# Side-chain swaps in a nanobody against a Pseudonocardiaceae PH domain-containing protein

The target was a PH domain-containing protein from Pseudonocardiaceae.

Target sequence: MAALQNVRGVLVGSMKEVNLLPGYLRPEEQVLALTAAQGEGQGVLACTNRRLLFLFVGVVRRQFLEVDWNRTKHIFYSQSTKTFSVYTTKFSKRAVPAFTVRVNNLNDANAIAHAAQSAAAAPRLDVV

Starting nanobody, numbered sequentially rather than by an antibody scheme: EVQVVESGGGLVQPGGSLRLSCAASGFPDISSQPAMGWYRQAPGNQHERVAIINRGGSTLYPDSVKGRFTISRDNAKNTGYLQMNSLKSEDTAVYYCATFRLQPTHRIKKYWGQGTQVTVSS

Computed backbone of the complex, before any changes:
Amino acid sequence: MAALQNVRGVLVGSMKEVNLLPGYLRPEEQVLALTAAQGEGQGVLACTNRRLLFLFVGVVRRQFLEVDWNRTKHIFYSQSTKTFSVYTTKFSKRAVPAFTVRVNNLNDANAIAHAAQSAAAAPRLDVV
Amino acid sequence: EVQVVESGGGLVQPGGSLRLSCAASGFPDISSQPAMGWYRQAPGNQHERVAIINRGGSTLYPDSVKGRFTISRDNAKNTGYLQMNSLKSEDTAVYYCATFRLQPTHRIKKYWGQGTQVTVSS
């Protein structure tokens, strides 16, 4: 009970996006970690067995960002700026991320980063 | 433990209708259920999502069934429905109900039923 209430508290500003997220998932796709994140507005950053994605749905506009693991080269979180960045190009001096979102809570950012490292190594998940 | 049971499948002629039901139980708090949906699998094919309804009532359908299938849910009974009209032979498949639960560990777990066979044949 307390752990479930904590999850809701952390996601309060993003629960609309959490409720919409299952409609964006592929049939065999599972969400391994998710947290509130700031893109064009406050939404949800989710790590799945197939990709990293961000969803924001406002009154007028929406933002859906995604990078499949097979195109992901590097993931980086900056504690000083509290930003989570995903790169799809091979490294160069001036690589530009495919997307960047703000994740204020370090424990949440670590949970996403940890799940992404496991998923990027192509973890196999059971499908019912 | 969350359990999902589908019912309502059967044999129907082209142009006919069927209504599938999905009974879900074992949720300690219904507010932890962000969505439920219907998927189907025909022999030799991958699973296809045919309907999703979220907690807020928003629905999503692929073009293959849009206008013919309608998903709904009765929160008081914790039951979902799929009304299938104007059925075609291409709709022949095992239909699975899926329900989603937001977990305390910041995961969304998907629960499947056993499936119910729908056969559209003249």

Every structure and effect reported here came from computer prediction, not measurement.

## Variant 1: isoleucine 108 to tryptophan

Ile108, in the binder's CDR3 loop, rested against target Val31. Applied to the starting design, the first parent, this swap was predicted to be detrimental to binding. The variant could not be placed reliably on the target, perhaps because tryptophan was too bulky for the site.

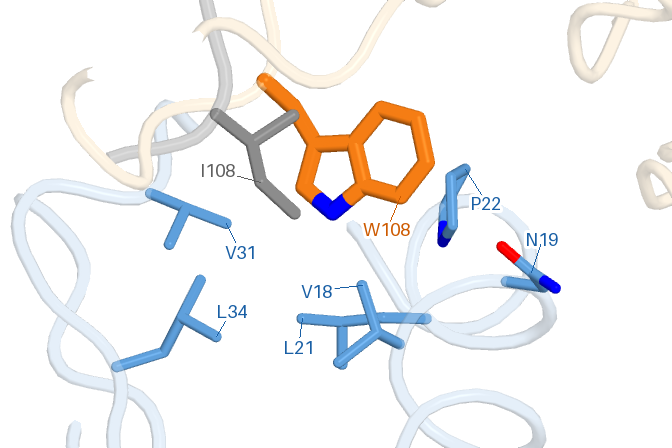
Isoleucine 108 to tryptophan, with the old side chain gray, the new one orange, and target residues including Leu21, Val31 and Leu34 blue. Each close-up shows one of several predicted models, with close polar atoms joined by dashes; the description keeps to bonds found in a majority of the models.

## Variant 2: alanine 35 to threonine, leucine 102 to methionine

In the parent, Ala35 of CDR1 touched target Pro22, while Leu102 of CDR3 lay among target Val7, Leu11, Met15 and Val18. The bottom line on this pair was poorer predicted binding. No dependable model of the complex emerged, and neither swap could be blamed alone.

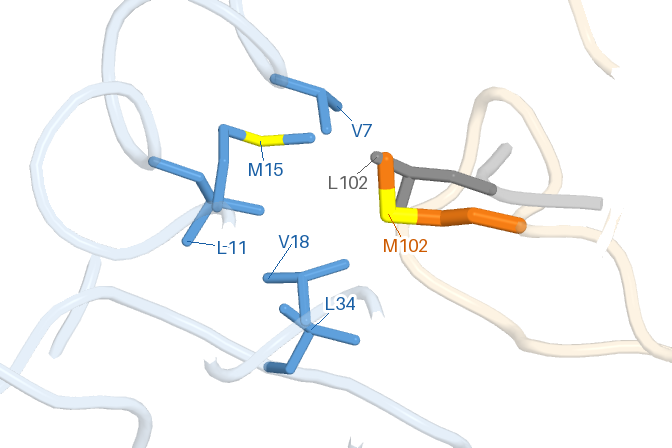
Leucine 102 to methionine, near target Val7, Leu11, Met15 and Val18.

## Variant 3: proline 34 to glutamine, leucine 102 to methionine

The binder's Pro34, in CDR1, met target Asn19 and Pro22, and its Leu102 covered the hydrophobic patch around target Met15. The computed effect was unfavorable for binding. The new contacts were uncertain. Methionine 102, shared with variant 2, was a possible cause but was never tested alone.

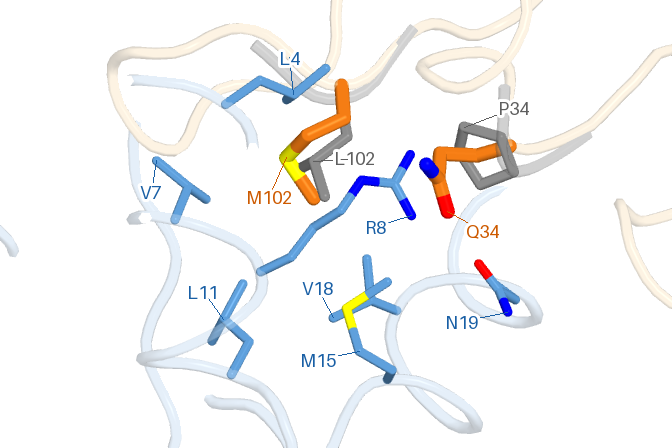
Proline 34 to glutamine and leucine 102 to methionine, near target Val7, Met15, Val18 and Asn19.

## Variant 4: alanine 35 to valine, asparagine 54 to glycine

Binder Ala35 sat against target Pro22, and Asn54 of CDR2 against target Asn19. With both swaps, the complex was expected to form less readily. Its arrangement was unresolved, though valine may have crowded the target proline, or glycine may have loosened CDR2.

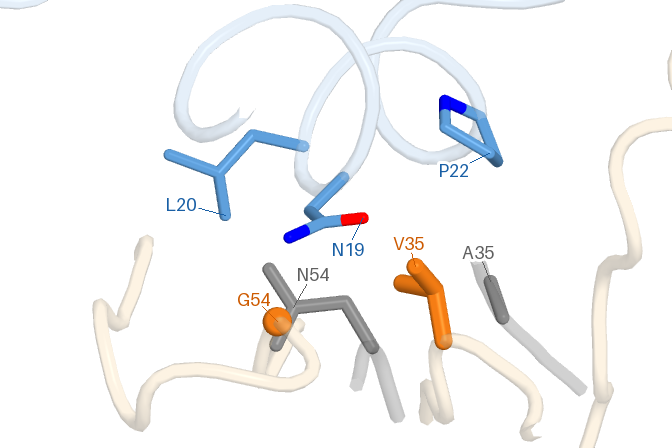
Alanine 35 to valine and asparagine 54 to glycine, beside target Asn19, Leu20 and Pro22.

## Variant 5: alanine 35 to tyrosine, leucine 102 to tyrosine

Aromatic rings replaced binder Ala35, on target Pro22, and binder Leu102, on the hydrophobic patch. The predicted consequence for complex formation was a loss. No trustworthy binding geometry was found, and either ring might have been too large for its position.

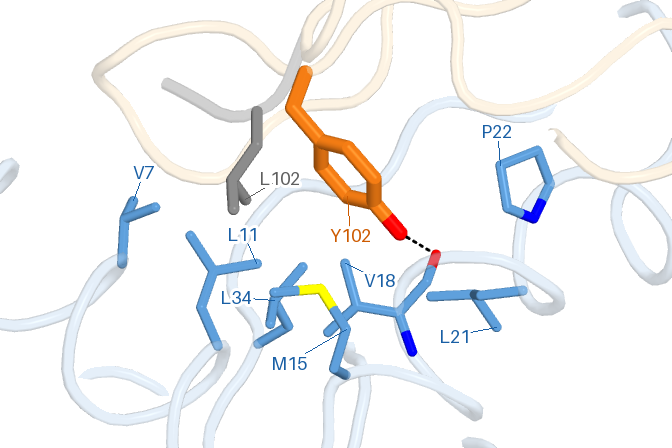
Leucine 102 to tyrosine, among target Val7, Leu11, Met15 and Val18.

## Variant 6: proline 104 to methionine

Pro104 of CDR3 leaned on the target's helical Ala3 and Leu4. The variant's modelled affinity decreased relative to the parent, which remained the starting design. Methionine's contacts could not be assigned. Proline restricts the backbone, so its removal may have relaxed a useful loop shape.

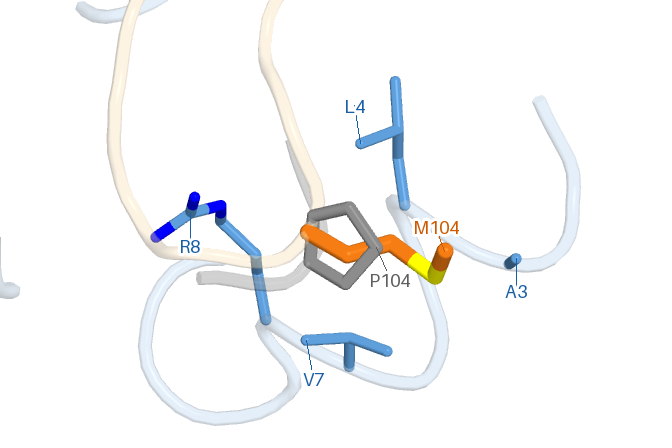
Proline 104 to methionine, near target Ala3, Leu4, Val7 and Arg8.

## Variant 7: asparagine 54 to phenylalanine

The parent's Asn54 touched target Asn19. Applied to this binder, the swap was predicted to be highly beneficial for binding, and the variant became the parent.

Phe54 lay over target Leu20 and Gly23. Glycine leaves an open spot on a helix, which probably suited a flat ring. Binder Ile52 shifted from target Gly23 to Pro22, and binder Ile108 reached target Leu21. The binder also lost a hydrogen bond from Ser31 to target Arg8 and a contact from Leu60 to target Gly23.

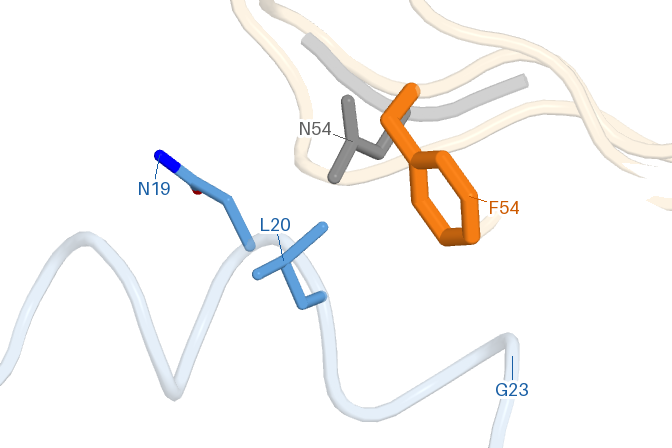
Asparagine 54 to phenylalanine, with target Asn19, Leu20 and Gly23.

## Variant 8: leucine 102 to aspartate

In the new parent, Leu102 nestled against target Val7, Met15 and Val18. The bottom line was much poorer predicted binding. The binder had no reliable placement, plausibly because burying a charge among nonpolar side chains costs it water and offers no partner in return.

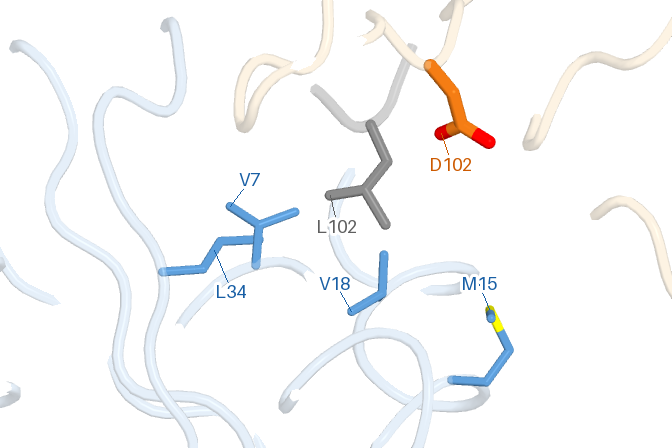
Leucine 102 to aspartate, with target Val7, Met15, Val18 and Leu34.

## Variant 9: arginine 55 to phenylalanine, leucine 102 to tyrosine

Arg55 of CDR2 touched target Asn19 and lay near the like charge of target Arg8, while binder Leu102 occupied the hydrophobic patch. The computed effect was strongly unfavorable for binding.

Phe55 met target Asn19 and Pro22. Tyr102 touched target Leu4, Val18 and Leu34, but no longer Val7 or Met15. CDR3 gained some hydrogen bonds and lost another, and binder Pro34 came away from the target. Poorer filling of the patch was a plausible cause, although the swaps were not separated.

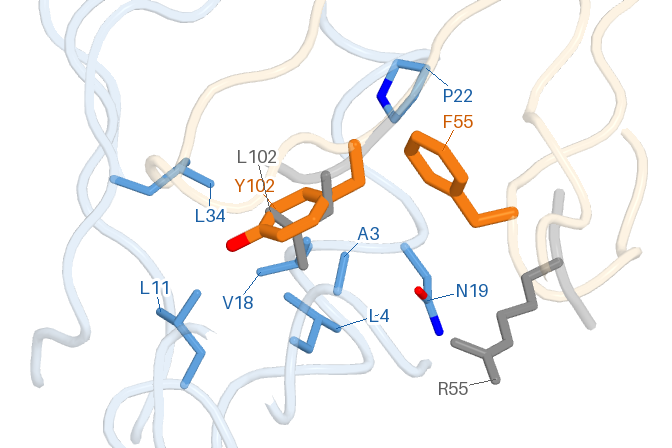
Arginine 55 to phenylalanine and leucine 102 to tyrosine, near target Leu4, Val18, Asn19, Pro22 and Leu34.

## Variant 10: isoleucine 52 to methionine, phenylalanine 54 to leucine

In CDR2, Ile52 contacted target Pro22, and Phe54 covered target Leu20 and Gly23. After these swaps, the complex was expected to form less readily. Met52 kept the proline contact, but Leu54 only grazed the helix, and binder Pro34 lost target Asn19. The missing ring seemed the likelier explanation.

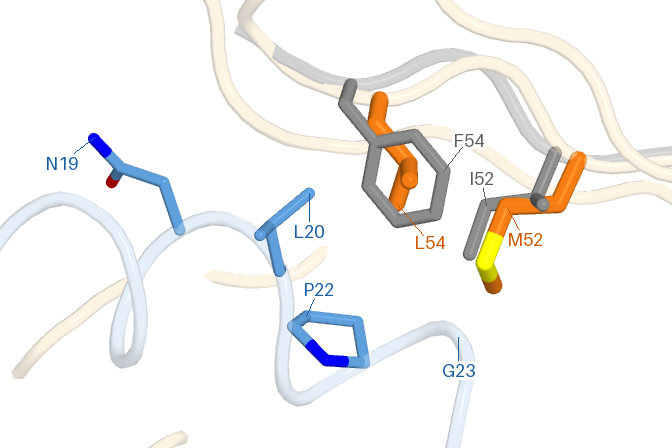
Isoleucine 52 to methionine and phenylalanine 54 to leucine, beside target Asn19, Leu20, Pro22 and Gly23.

## Variant 11: proline 34 to leucine, lysine 110 to valine

Binder Pro34 rested on target Asn19 and Pro22, and Lys110 of CDR3 hydrogen-bonded to the backbone of target Pro27. The predicted consequence for complex formation was a gain, and both swaps were carried forward.

Binder Leu34 kept proline's contacts and added target Val18. Val110 lay against target Gln30 and hydrogen-bonded to it through its own backbone. Elsewhere, binder Asp29, Ser31 and Phe100 picked up target Leu4, Arg8 and Leu25, respectively, while binder Leu102 lost target Val18. Either leucine's longer reach or valine's fit could have been responsible.

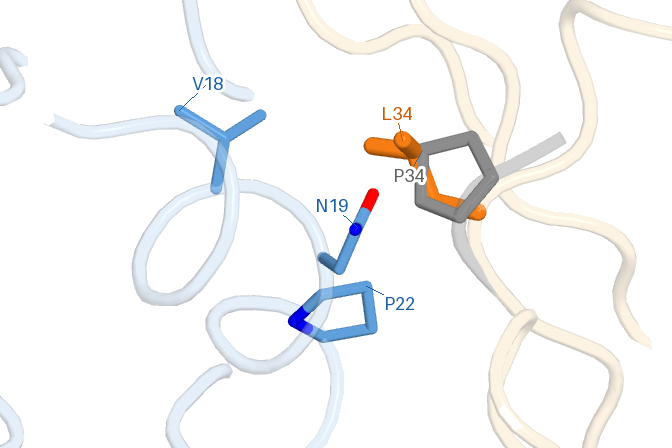
Proline 34 to leucine, with target Val18, Asn19 and Pro22.

## Variant 12: lysine 109 to histidine

Lys109 of CDR3 only brushed target Gln30. The variant's predicted affinity roughly matched that of the parent, which was retained. His109 was just as peripheral, which probably explained the result. Binder Leu102 traded target Arg8 for Val18, and binder Leu34 lost target Asn19.

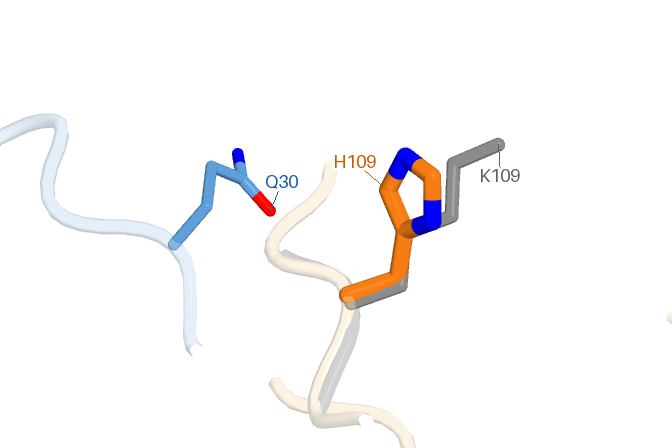
Lysine 109 to histidine, beside target Gln30.

## Variant 13: glutamine 103 to leucine, histidine 106 to proline

In CDR3, Gln103 skimmed target Leu4 and Val7. His106 touched target Val7 and Val10 and shared a backbone hydrogen bond with target Leu34. Applied together, the swaps were predicted to benefit binding, and this variant became the parent.

Leu103 made little contact. Pro106 kept histidine's interactions and also pressed against target Leu11 and Leu34. Binder Leu102 regained target Leu11 and Val18, while CDR1 gave up contacts with target Leu4, Arg8 and Asn19. Proline's compact, nonpolar ring may have fitted the patch better, but its contribution was not isolated.

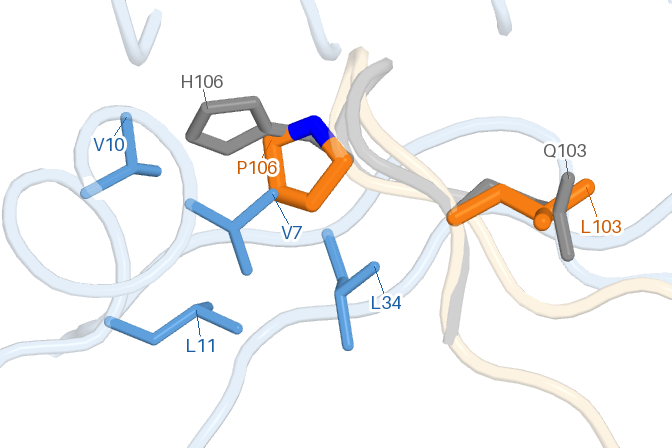
Glutamine 103 to leucine and histidine 106 to proline, with target Val7, Val10, Leu11 and Leu34.

## Variant 14: lysine 109 to asparagine

Binder Lys109 still scarcely reached target Gln30. The bottom line was essentially unchanged predicted binding, and the swap was not kept. Asn109 stayed at the margin too, suggesting a tolerant position, although the backbone hydrogen bond between binder Pro106 and target Leu34 disappeared.

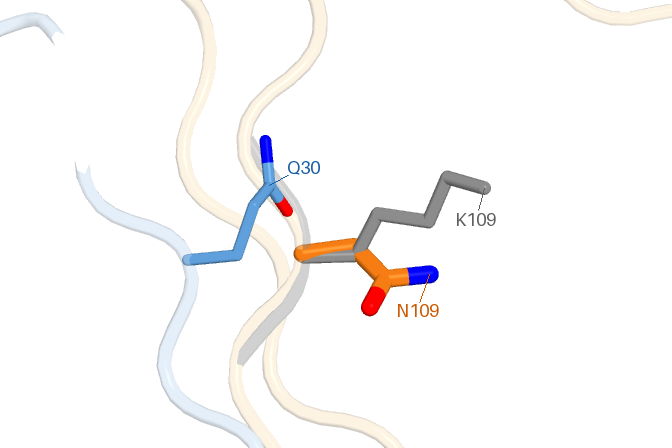
Lysine 109 to asparagine, beside target Gln30.

## Variant 15: leucine 34 to phenylalanine

The binder's Leu34 sat against target Val18 and Pro22. The modelled effect of the swap was strongly unfavorable for binding. Phe34 touched target Asn19 and Pro22 but not Val18. Binder Phe54 also lost target Gly23, and binder Leu102 lost target Leu11, suggesting that the larger ring nudged the neighboring loops out of position.

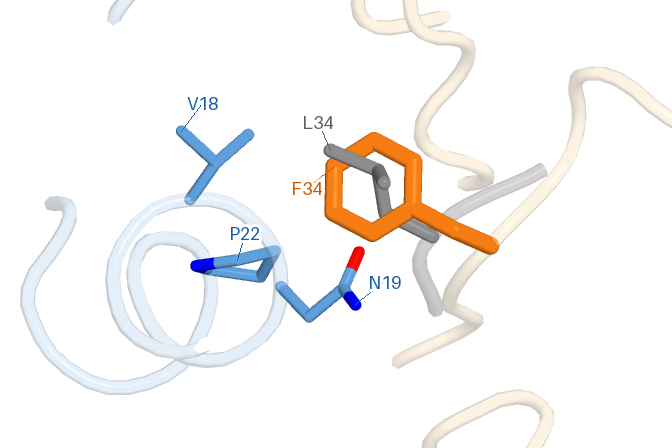
Leucine 34 to phenylalanine, with target Val18, Asn19 and Pro22.

## Variant 16: phenylalanine 54 to tyrosine

The parent's Phe54 lay across target Leu20 and Gly23. With tyrosine there, the complex was expected to form about as readily, and the parent was kept. Tyr54 made the same contacts, so the ring appeared to matter and the added hydroxyl did not.

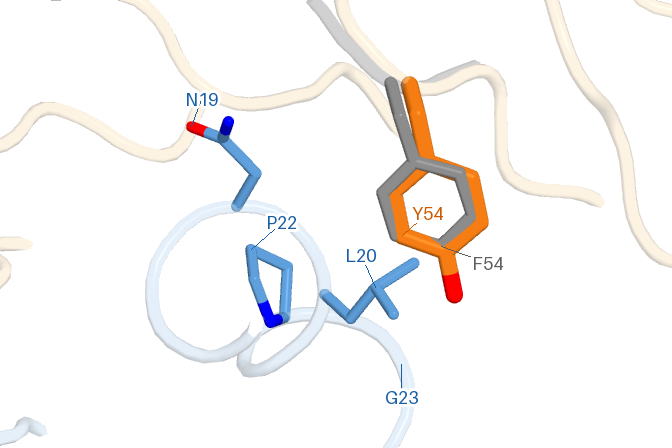
Phenylalanine 54 to tyrosine, with target Asn19, Leu20, Pro22 and Gly23.

## The final design and the target's preferences

Variant 13 was the best design, with far better predicted binding than the start. It carried proline 34 to leucine, asparagine 54 to phenylalanine, glutamine 103 to leucine, histidine 106 to proline and lysine 110 to valine.

Final sequence: EVQVVESGGGLVQPGGSLRLSCAASGFPDISSQLAMGWYRQAPGNQHERVAIIFRGGSTLYPDSVKGRFTISRDNAKNTGYLQMNSLKSEDTAVYYCATFRLLPTPRIKVYWGQGTQVTVSS

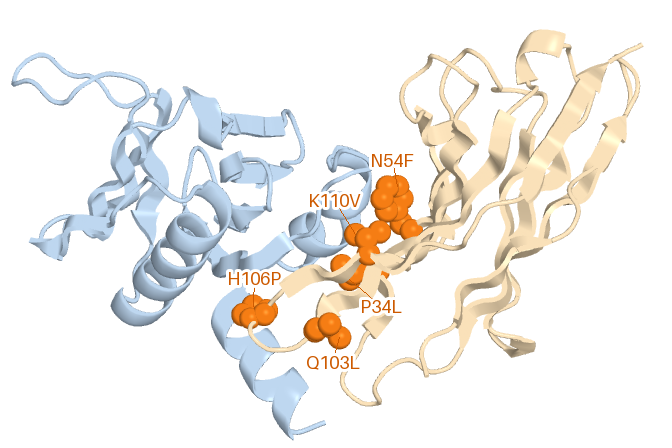
The whole final complex, with the target pale blue, the binder pale orange and the side chains that differ from the start as orange spheres.

The predictions favored a largely nonpolar binder surface with closely fitted side chains. The clearest preference was an aromatic ring, phenylalanine or tyrosine, at binder position 54, over target Leu20 and Gly23. Nearby, the binder's Leu34, Ala35, Ile52 and Phe100 surrounded target Pro22.

In CDR3, the favored design placed Leu102 and Pro106 on the patch formed by target Val7, Val10, Leu11, Met15, Val18 and Leu34. Its Ile108 and Val110 combined packing with backbone hydrogen bonds at target Val31 and Gln30. The swaps at binder positions 34, 103, 106 and 110 arrived in pairs, so their individual value remained uncertain, while position 109 tolerated both alternatives tried.

The predictions argued against a negative charge at binder position 102, bulky aromatics at 34 or 108, and methionine in place of Pro104. Larger residues at 35 and methionine or tyrosine at 102 were also disfavored, though only ever tested alongside another swap.